Candidate Edits to a Nanobody Against a DUF3572 Domain-Containing Protein

The surface covered by this binder is built mostly from helices, with short loops between them. It is largely nonpolar, rich in isoleucine and edged by a few charged residues. It belongs to a DUF3572 domain-containing protein from unclassified Bosea. The binder is a nanobody, a single antibody domain that meets its target mainly through three variable loops, CDR1 to CDR3. No laboratory measurement enters this account: structures and binding effects alike are computed predictions, and whether any candidate really binds is unknown.

Target sequence: MTERVVVRVVSAGQVDAAERLAITALGWISADIDRIGGFIDRTGIRADRIRQAAGSRDFLLGVLEHVMSDEEWLLMPFCAVSKASPREVCEARDVLASPYRIKHGSAENLVPKILPRRGFS

Starting binder sequence: EVQLVESGGGLVQPGGSLRLSCAASGSISDIDFMAWYRQAPGKGRELVAGILLEIIINYADSVKGRFTISRDNAKNTLYLQMNSLRPEDTAVYYCAFVLWDPRRGRVSSYWGQGTLVTVSS

Structure prediction before any mutation:
């Protein structure tokens, strides 16, 4: 049996907003080489393992989880630059963390799913 | 040891084009992040364009539509095609790679020496 899917009905607008915020966060992370290095180290996502990942939603979720992992050095500075509140970041993370179906058909995300690396240090 | 060498900078008139190259030497595995940064006098380094995990391309808003980042996997070479250059693009351009550093047990960043681009009317 494959993984169970808990279906939640979200609007296309909610998904779009969550993905846009995650993409904005990725841009902010990439703007500083130390931030992008920290992202790679924390998540364990490597280029040689990207082919094992499924769905870009997991990748974008990982971006938001990374931002939320450090309030002082990531979340608050990102919120200041993006004009998003910490609550909006959390809500976007929750939208991406749940299985979902889009009313207007399936969403094809831009990147394959990337398996997170946990517990490694 | 990984060494990065930029080339292709120079003096160009507004509206002109340049193509920057960054050649990597040494024994290099998969590269998790490849990017061009630039630094104008008196300013910090800023991201111009990056390729994350070989598939996710991000551009600074100021260069979207004018610059194109690309790579040649066979040669471990990163390129930046710069079209419609403006005086505010004047900067030293640096290439940077992020990849696994077995000596440190984490990823490390590697930088080139920089190549000067001057856009002058």
């Amino acid at each position: 049996m494959t993984e169970r899917v808990v279906v939640r009905v979200v609007s296309a607008g909610q998904v779009d907003a969550a993905e846009r915020l995650a993409i904005t966060a990725l841009g902010w992370i990439s703007a500083d080489i130390d931030r992008i290095g920290g992202f790679i180290d924390r998540t364990g996502i490597r280029a040689d393992r990207i082919r094992q990942a499924a769905g870009s939603r997991d990748f974008l979720l990982g971006v938001l989880e990374h931002v939320m992992s450090d309030e002082e050095w990531l979340l608050m500075p990102f919120c200041a630059v993006s004009k998003a509140s910490p609550r909006e970041v959390c809500e976007a993370r929750d939208v991406l963390a749940s299985p979902y179906r889009i009313k207007h058909g399936s969403a094809e995300n831009l990147v394959p799913k990337i398996l997170p690396r946990r517990g490694f240090s | 040891e990984v060494q990065l060498v930029e080339s292709g900078g120079g003096l160009v008139q507004p509206g002109g084009s340049l193509r920057l190259s960054c050649a990597a030497s040494g024994s290099i595995s998969d590269i998790d992040f490849m990017a061009w940064y630039r630094q104008a006098p008196g300013k910090g380094r800023e991201l111009v364009a990056g390729i994350l995990l070989e598939i996710i391309i991000n551009y600074a808003d100021s260069v979207k539509g004018r610059f194109t980042i690309s790579r040649d996997n066979a040669k471990n070479t990163l390129y930046l095609q710069m079209n419609s250059l403006r005086p505010e693009d004047t900067a030293v351009y640096y290439c940077a790679f992020v990849l696994w550093d077995p000596r440190r047990g984490r990823v490390s960043s590697y930088w080139g020496q920089g190549t000067l681009v001057t856009v002058s009317s």

Numbering runs sequentially along each chain. In the starting model, binder Phe33 (CDR1) rests against target Ser30 and Ile36, while Leu52, Leu53 and Ile56 (CDR2) cover target Leu26, Ile36, Ile45, Ile50 and Phe59. Val98 and Val107 (CDR3) meet Ile33, Gly37 and Ile40. Around this nonpolar centre, binder Asp32 pairs with target Arg46 and binder Glu54 with target Arg51, but binder Asp30 lies close to target Asp48, which has the same charge. Each candidate below is compared with the incumbent, the best design so far.

1. According to the structural model, I56V leaves binding to the target unaffected, and the starting design remains the incumbent. Ile56, in CDR2, contacts target Leu26 and Phe59; Val56 only grazes Leu26. Nearby, Leu52 gains Ile40, while Leu53 loses Ile50 and Glu54 loses its salt bridge with Arg51. Valine is slightly smaller but equally nonpolar, which may be why so little changes overall.

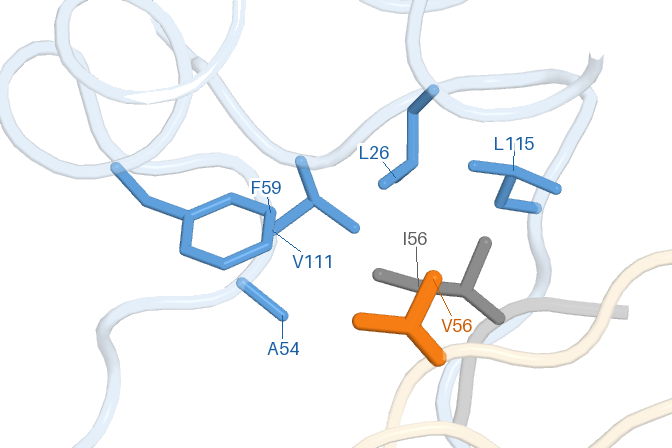
Close-up of I56V, with the old side chain in gray, the new one in orange and target residues, including Leu26 and Phe59, in blue. In every panel, a dashed line is a polar contact in that particular model; the text goes by what most predictions agree on, which may be fewer bonds.

2. With the incumbent as the baseline, S109G keeps predicted affinity for the target at the same level, and the edit is not carried forward. Ser109, in CDR3, sits against target Ile33, whereas Gly109 has hardly any contact with it. The whole pose shifts: Leu52 gains Ile40, Tyr37 loses Ile33 and Glu54 loses its salt bridge with Arg51. Serine is small and polar, so its contact with a nonpolar isoleucine is probably worth little.

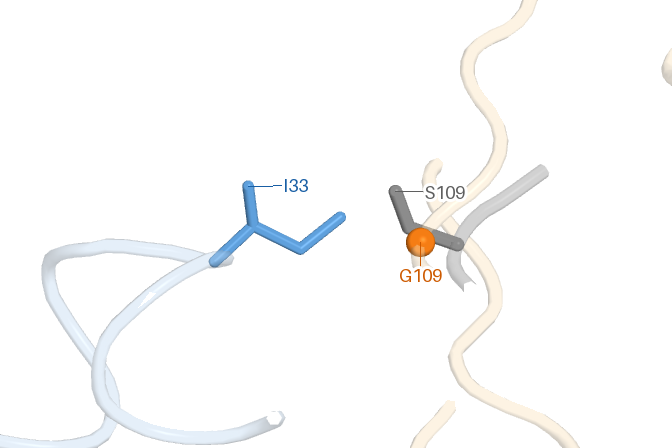
Close-up of S109G beside target Ile33.

3. Scoring V98M suggests poorer binding to the target, so the incumbent stands. Val98, in CDR3, touches target Ile33; Met98 touches Ile33, Ile36 and Gly37. Leu52 also gains Ile40, yet in CDR1 Asp30 loses its contact with Asp48 and Asp32 its salt bridge with Arg46. The longer methionine may gain its own contacts at the expense of the fit elsewhere.

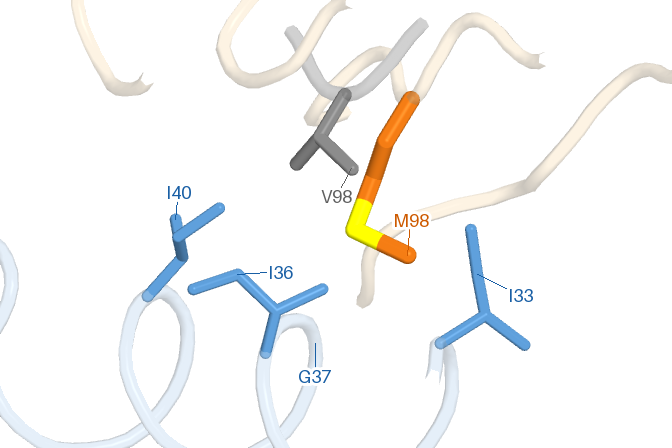
Close-up of V98M with target Ile33, Ile36, Gly37 and Ile40.

4. With F33T in place, the target is predicted to be engaged far worse than by the incumbent, which is retained. Phe33, in CDR1, lies against target Ser30 and Ile36. With Thr33 the model no longer places the binder reliably, so no replacement contacts can be read. The loss of a large aromatic ring from a nonpolar site is the likely reason.

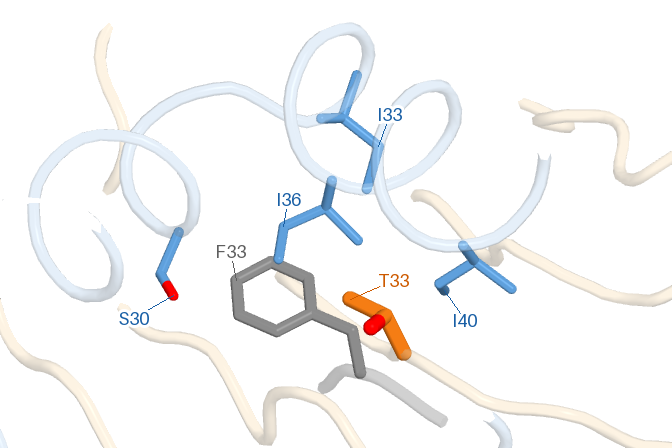
Close-up of F33T near target Ser30, Ile33, Ile36 and Ile40.

5. The F33S form of the binder is predicted to grip the target much less tightly, and the incumbent is unchanged. The same Phe33 contacts with target Ser30 and Ile36 are at stake, and again no dependable placement emerges. Serine is smaller still than threonine and also lacks the ring, consistent with a need for aromatic bulk here.

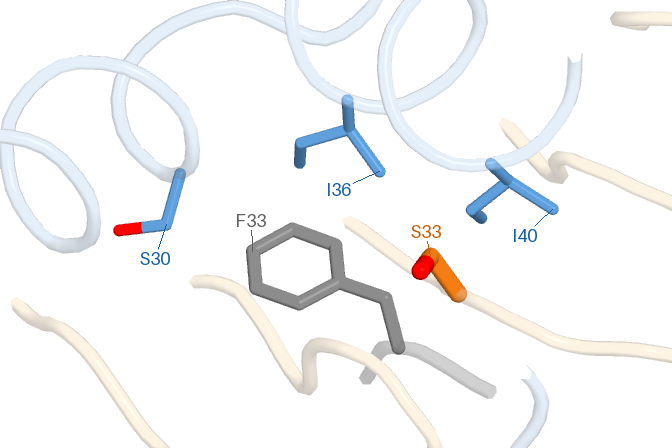
Close-up of F33S near target Ser30, Ile36 and Ile40.

6. Predicted binding of the binder after E54D is on par with that of the incumbent, and Glu54 is kept. This CDR2 residue contacts target Ala47 and forms a salt bridge with Arg51. Asp54 keeps the salt bridge but loses Ala47. The edit preserves the negative charge on a shorter side chain, which may account for both observations.

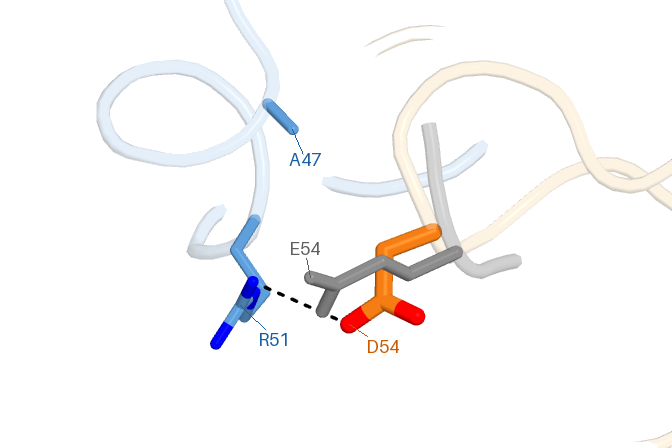
Close-up of E54D with target Ala47 and Arg51.

7. According to the structural model, D32N increases binding to the target, and the edit is carried forward in a new incumbent. Asp32, in CDR1, contacts Ile40, pairs with Arg46 and hydrogen-bonds through its side chain to the backbone of Ala47. Asn32 retains only Ile40. Meanwhile Asp30 moves out of its unfavourable closeness to Asp48 and forms a salt bridge with Arg46. Leu52 gains Ile40 and Ile55 gains Arg51, while Leu53 loses Phe59. Easing the repulsion between like charges plausibly helps.

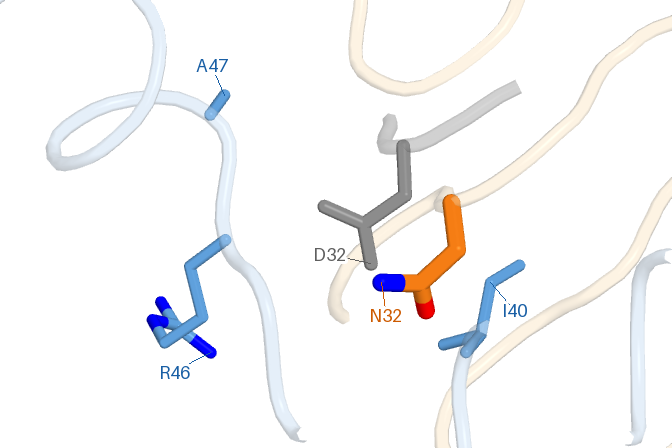
Close-up of D32N with target Ile40, Arg46 and Ala47.

8. With the incumbent as the baseline, F33M lowers predicted affinity for the target by a large margin, and Phe33 stays. In this incumbent the phenylalanine lies against target Ile36; with Met33 the binder has no trustworthy placement. Methionine is nonpolar and fairly large, so greasiness alone seems insufficient, and the flat aromatic ring appears to matter.

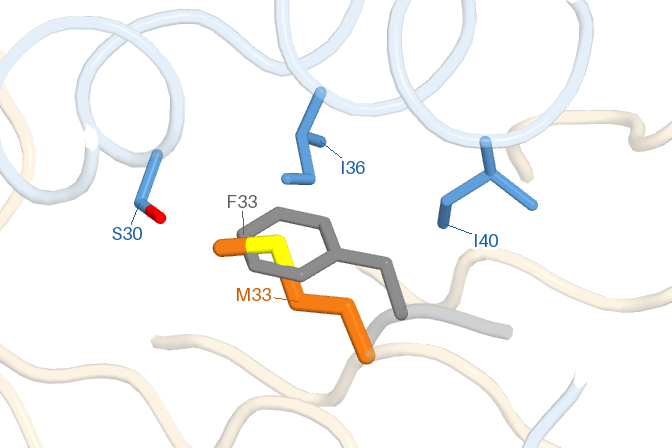
Close-up of F33M near target Ser30, Ile36 and Ile40.

9. Scoring L53Y suggests better binding to the target, and the edit joins D32N in the new incumbent. Leu53, in CDR2, contacts target Ile45, Arg46, Ala47 and Ile50. Tyr53 gives up Arg46 but reaches Ile40 and Phe59, and its side chain hydrogen-bonds to the backbone of Ile45. Asp30 loses its salt bridge with Arg46. Tyrosine's larger aromatic surface probably suits this nonpolar patch.

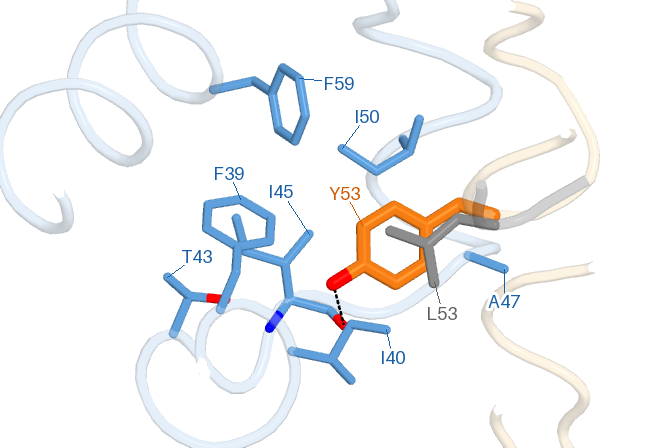
Close-up of L53Y among target Ile40, Ile45, Ala47, Ile50 and Phe59.

10. With R106Y in place, the target is predicted to be engaged worse than by the incumbent, which keeps Arg106. This CDR3 residue only skirts target Asp41, and Tyr106 makes no steady contact at all. Val107 gains Ile40 but its backbone loses a hydrogen bond to Asp41, and Tyr53 loses Ile40. Removing a positive charge near an acidic residue may contribute.

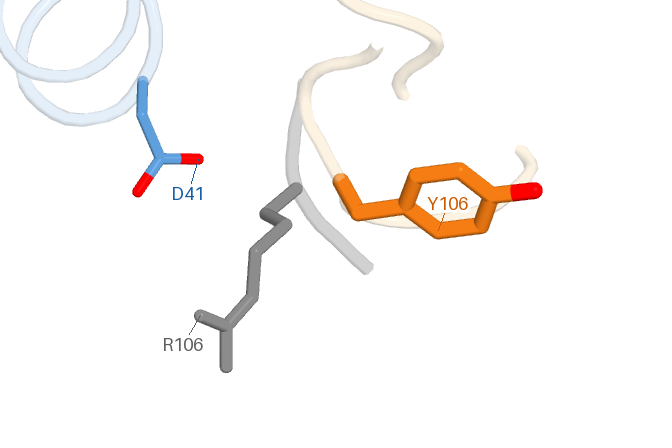
Close-up of R106Y near target Asp41.

11. The form of the binder carrying both I56L and S109A is predicted to grip the target less tightly, and neither edit is kept. Leu56 still meets Phe59, as Ile56 does. Ala109 merely brushes Ile33, where Ser109 has a fuller contact. Tyr37 gains a side-chain hydrogen bond to the backbone of Ile33, and Leu47 loses Ser30. These modest changes do not clearly explain the result, and the two edits cannot be judged separately.

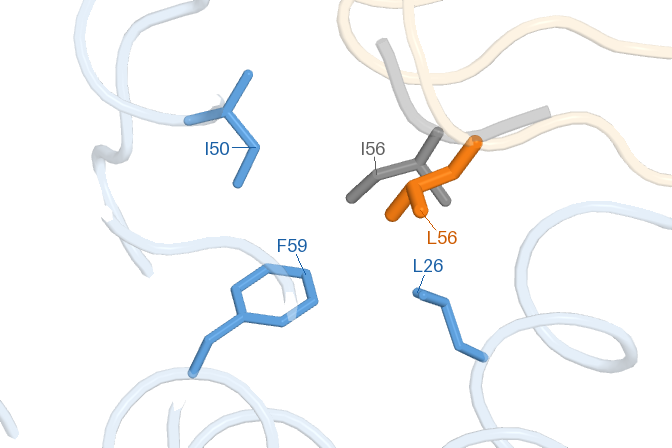
Close-up of I56L with target Leu26, Ile50 and Phe59.

12. Predicted binding of the binder after N32K and N58L together is better than that of the incumbent, and both edits are carried forward. In CDR1, Lys32 keeps the contact with Ile40 that Asn32 has. In CDR2, Asn58 scarcely meets Gly27 and Ser30, whereas Leu58 settles against Leu26. Val107 gains Ile40, but Tyr53 loses Ala47 and its hydrogen bond to Ile45, and Glu54 loses its salt bridge with Arg51. A nonpolar leucine beside Leu26 is a plausible help, though the pair does not show how the benefit divides.

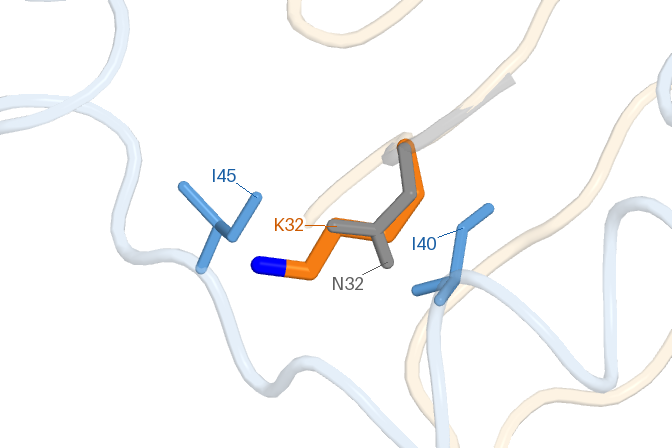
Close-up of N32K with target Ile40 and Ile45.

13. According to the structural model, A96M sharply decreases binding to the target, and Ala96 is retained. This small CDR3 residue has only a marginal contact with target Ile33; Met96 has an equally marginal one with Ser30. The pose shifts, and binder Phe33, Tyr37 and Val98 all lose target Ile33. The much larger methionine probably does not fit without disturbing its neighbours.

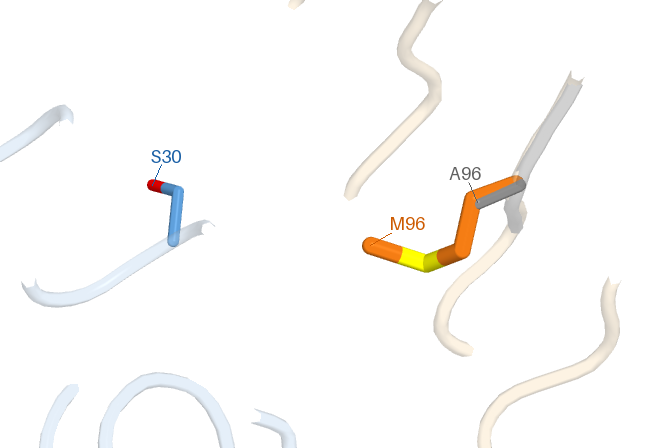
Close-up of A96M near target Ser30, with the old binder laid onto the new pose.

14. With the incumbent as the baseline, E54G raises predicted affinity for the target, and the edit is carried forward. In this incumbent Glu54 has only a slight contact with Arg51, and Gly54 has no steady contact. Next to it in CDR2, Ile55 gains Ala47. Little is given up when the glutamate goes, and the extra nonpolar contact may account for some of the gain.

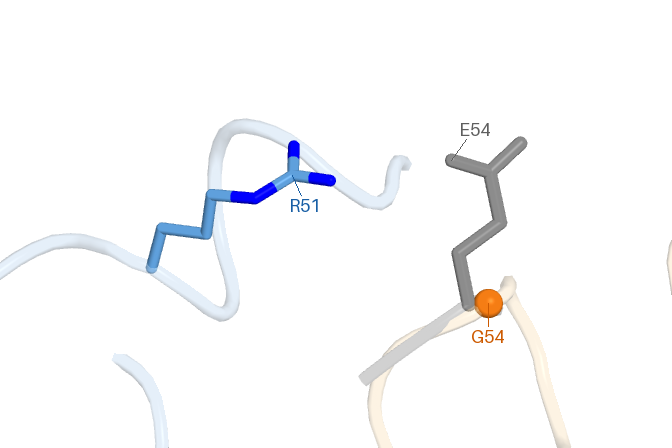
Close-up of E54G near target Arg51.

15. Scoring F33N suggests much poorer binding to the target, and Phe33 remains. The phenylalanine now rests against target Ile33 and Ile36; with Asn33 the model again finds no reliable placement. A polar side chain without a ring is a likely mismatch for two isoleucines.

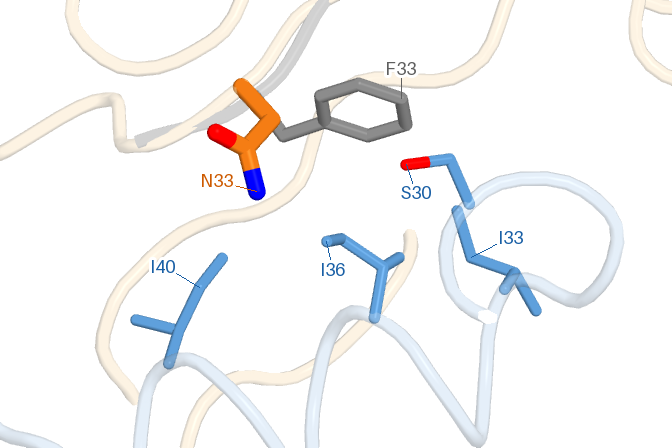
Close-up of F33N near target Ser30, Ile33, Ile36 and Ile40, with the variant laid onto the earlier design's pose.

The best candidate overall is therefore the one that combines D32K, L53Y, E54G and N58L, relative to the starting design. Its predicted binding is far better than the starting design's, and its modelled interface is confident.

Final binder sequence: EVQLVESGGGLVQPGGSLRLSCAASGSISDIKFMAWYRQAPGKGRELVAGILYGIIILYADSVKGRFTISRDNAKNTLYLQMNSLRPEDTAVYYCAFVLWDPRRGRVSSYWGQGTLVTVSS

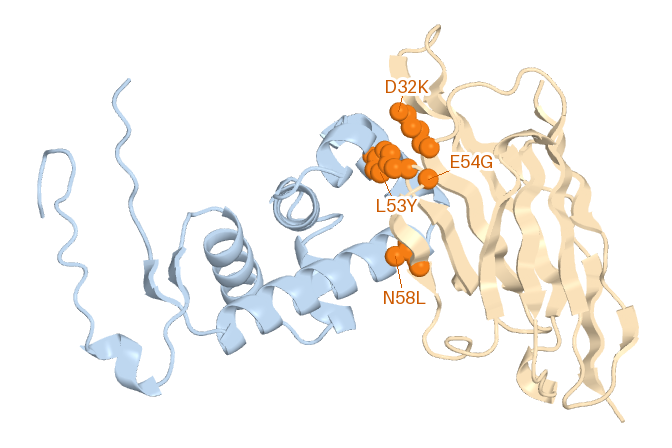
The whole final complex, with the target in pale blue, the binder in pale orange and the side chains that differ from the start as orange spheres.

Taken together, the predictions favor a binder that lays a nonpolar, partly aromatic surface over the target's isoleucine-rich helices. Position 33 is the most demanding: phenylalanine meets Ile33 and Ile36, and threonine, serine, methionine and asparagine all fare far worse. Position 53 favors tyrosine over leucine, spread across Ile40, Ile45, Ile50 and Phe59. Position 32 favors losing its negative charge; asparagine improves on aspartate, while lysine is supported only in company with N58L. Leucine at 58, against Leu26, carries the same doubt.

At position 54, a salt bridge with Arg51 seems dispensable: aspartate matches glutamate, and glycine later improves on it. In CDR3, the predictions favor keeping position 96 small, valine rather than methionine at 98, and arginine rather than tyrosine at 106. Position 56 tolerates valine and position 109 tolerates glycine, but the pairing of I56L with S109A is best avoided. Tyr37, Leu47, Leu52 and Val107 also contribute contacts in the final model, although no edit tests them. Added contacts alone are a poor guide, as V98M shows: a side chain can touch more of the target while the predicted binding weakens.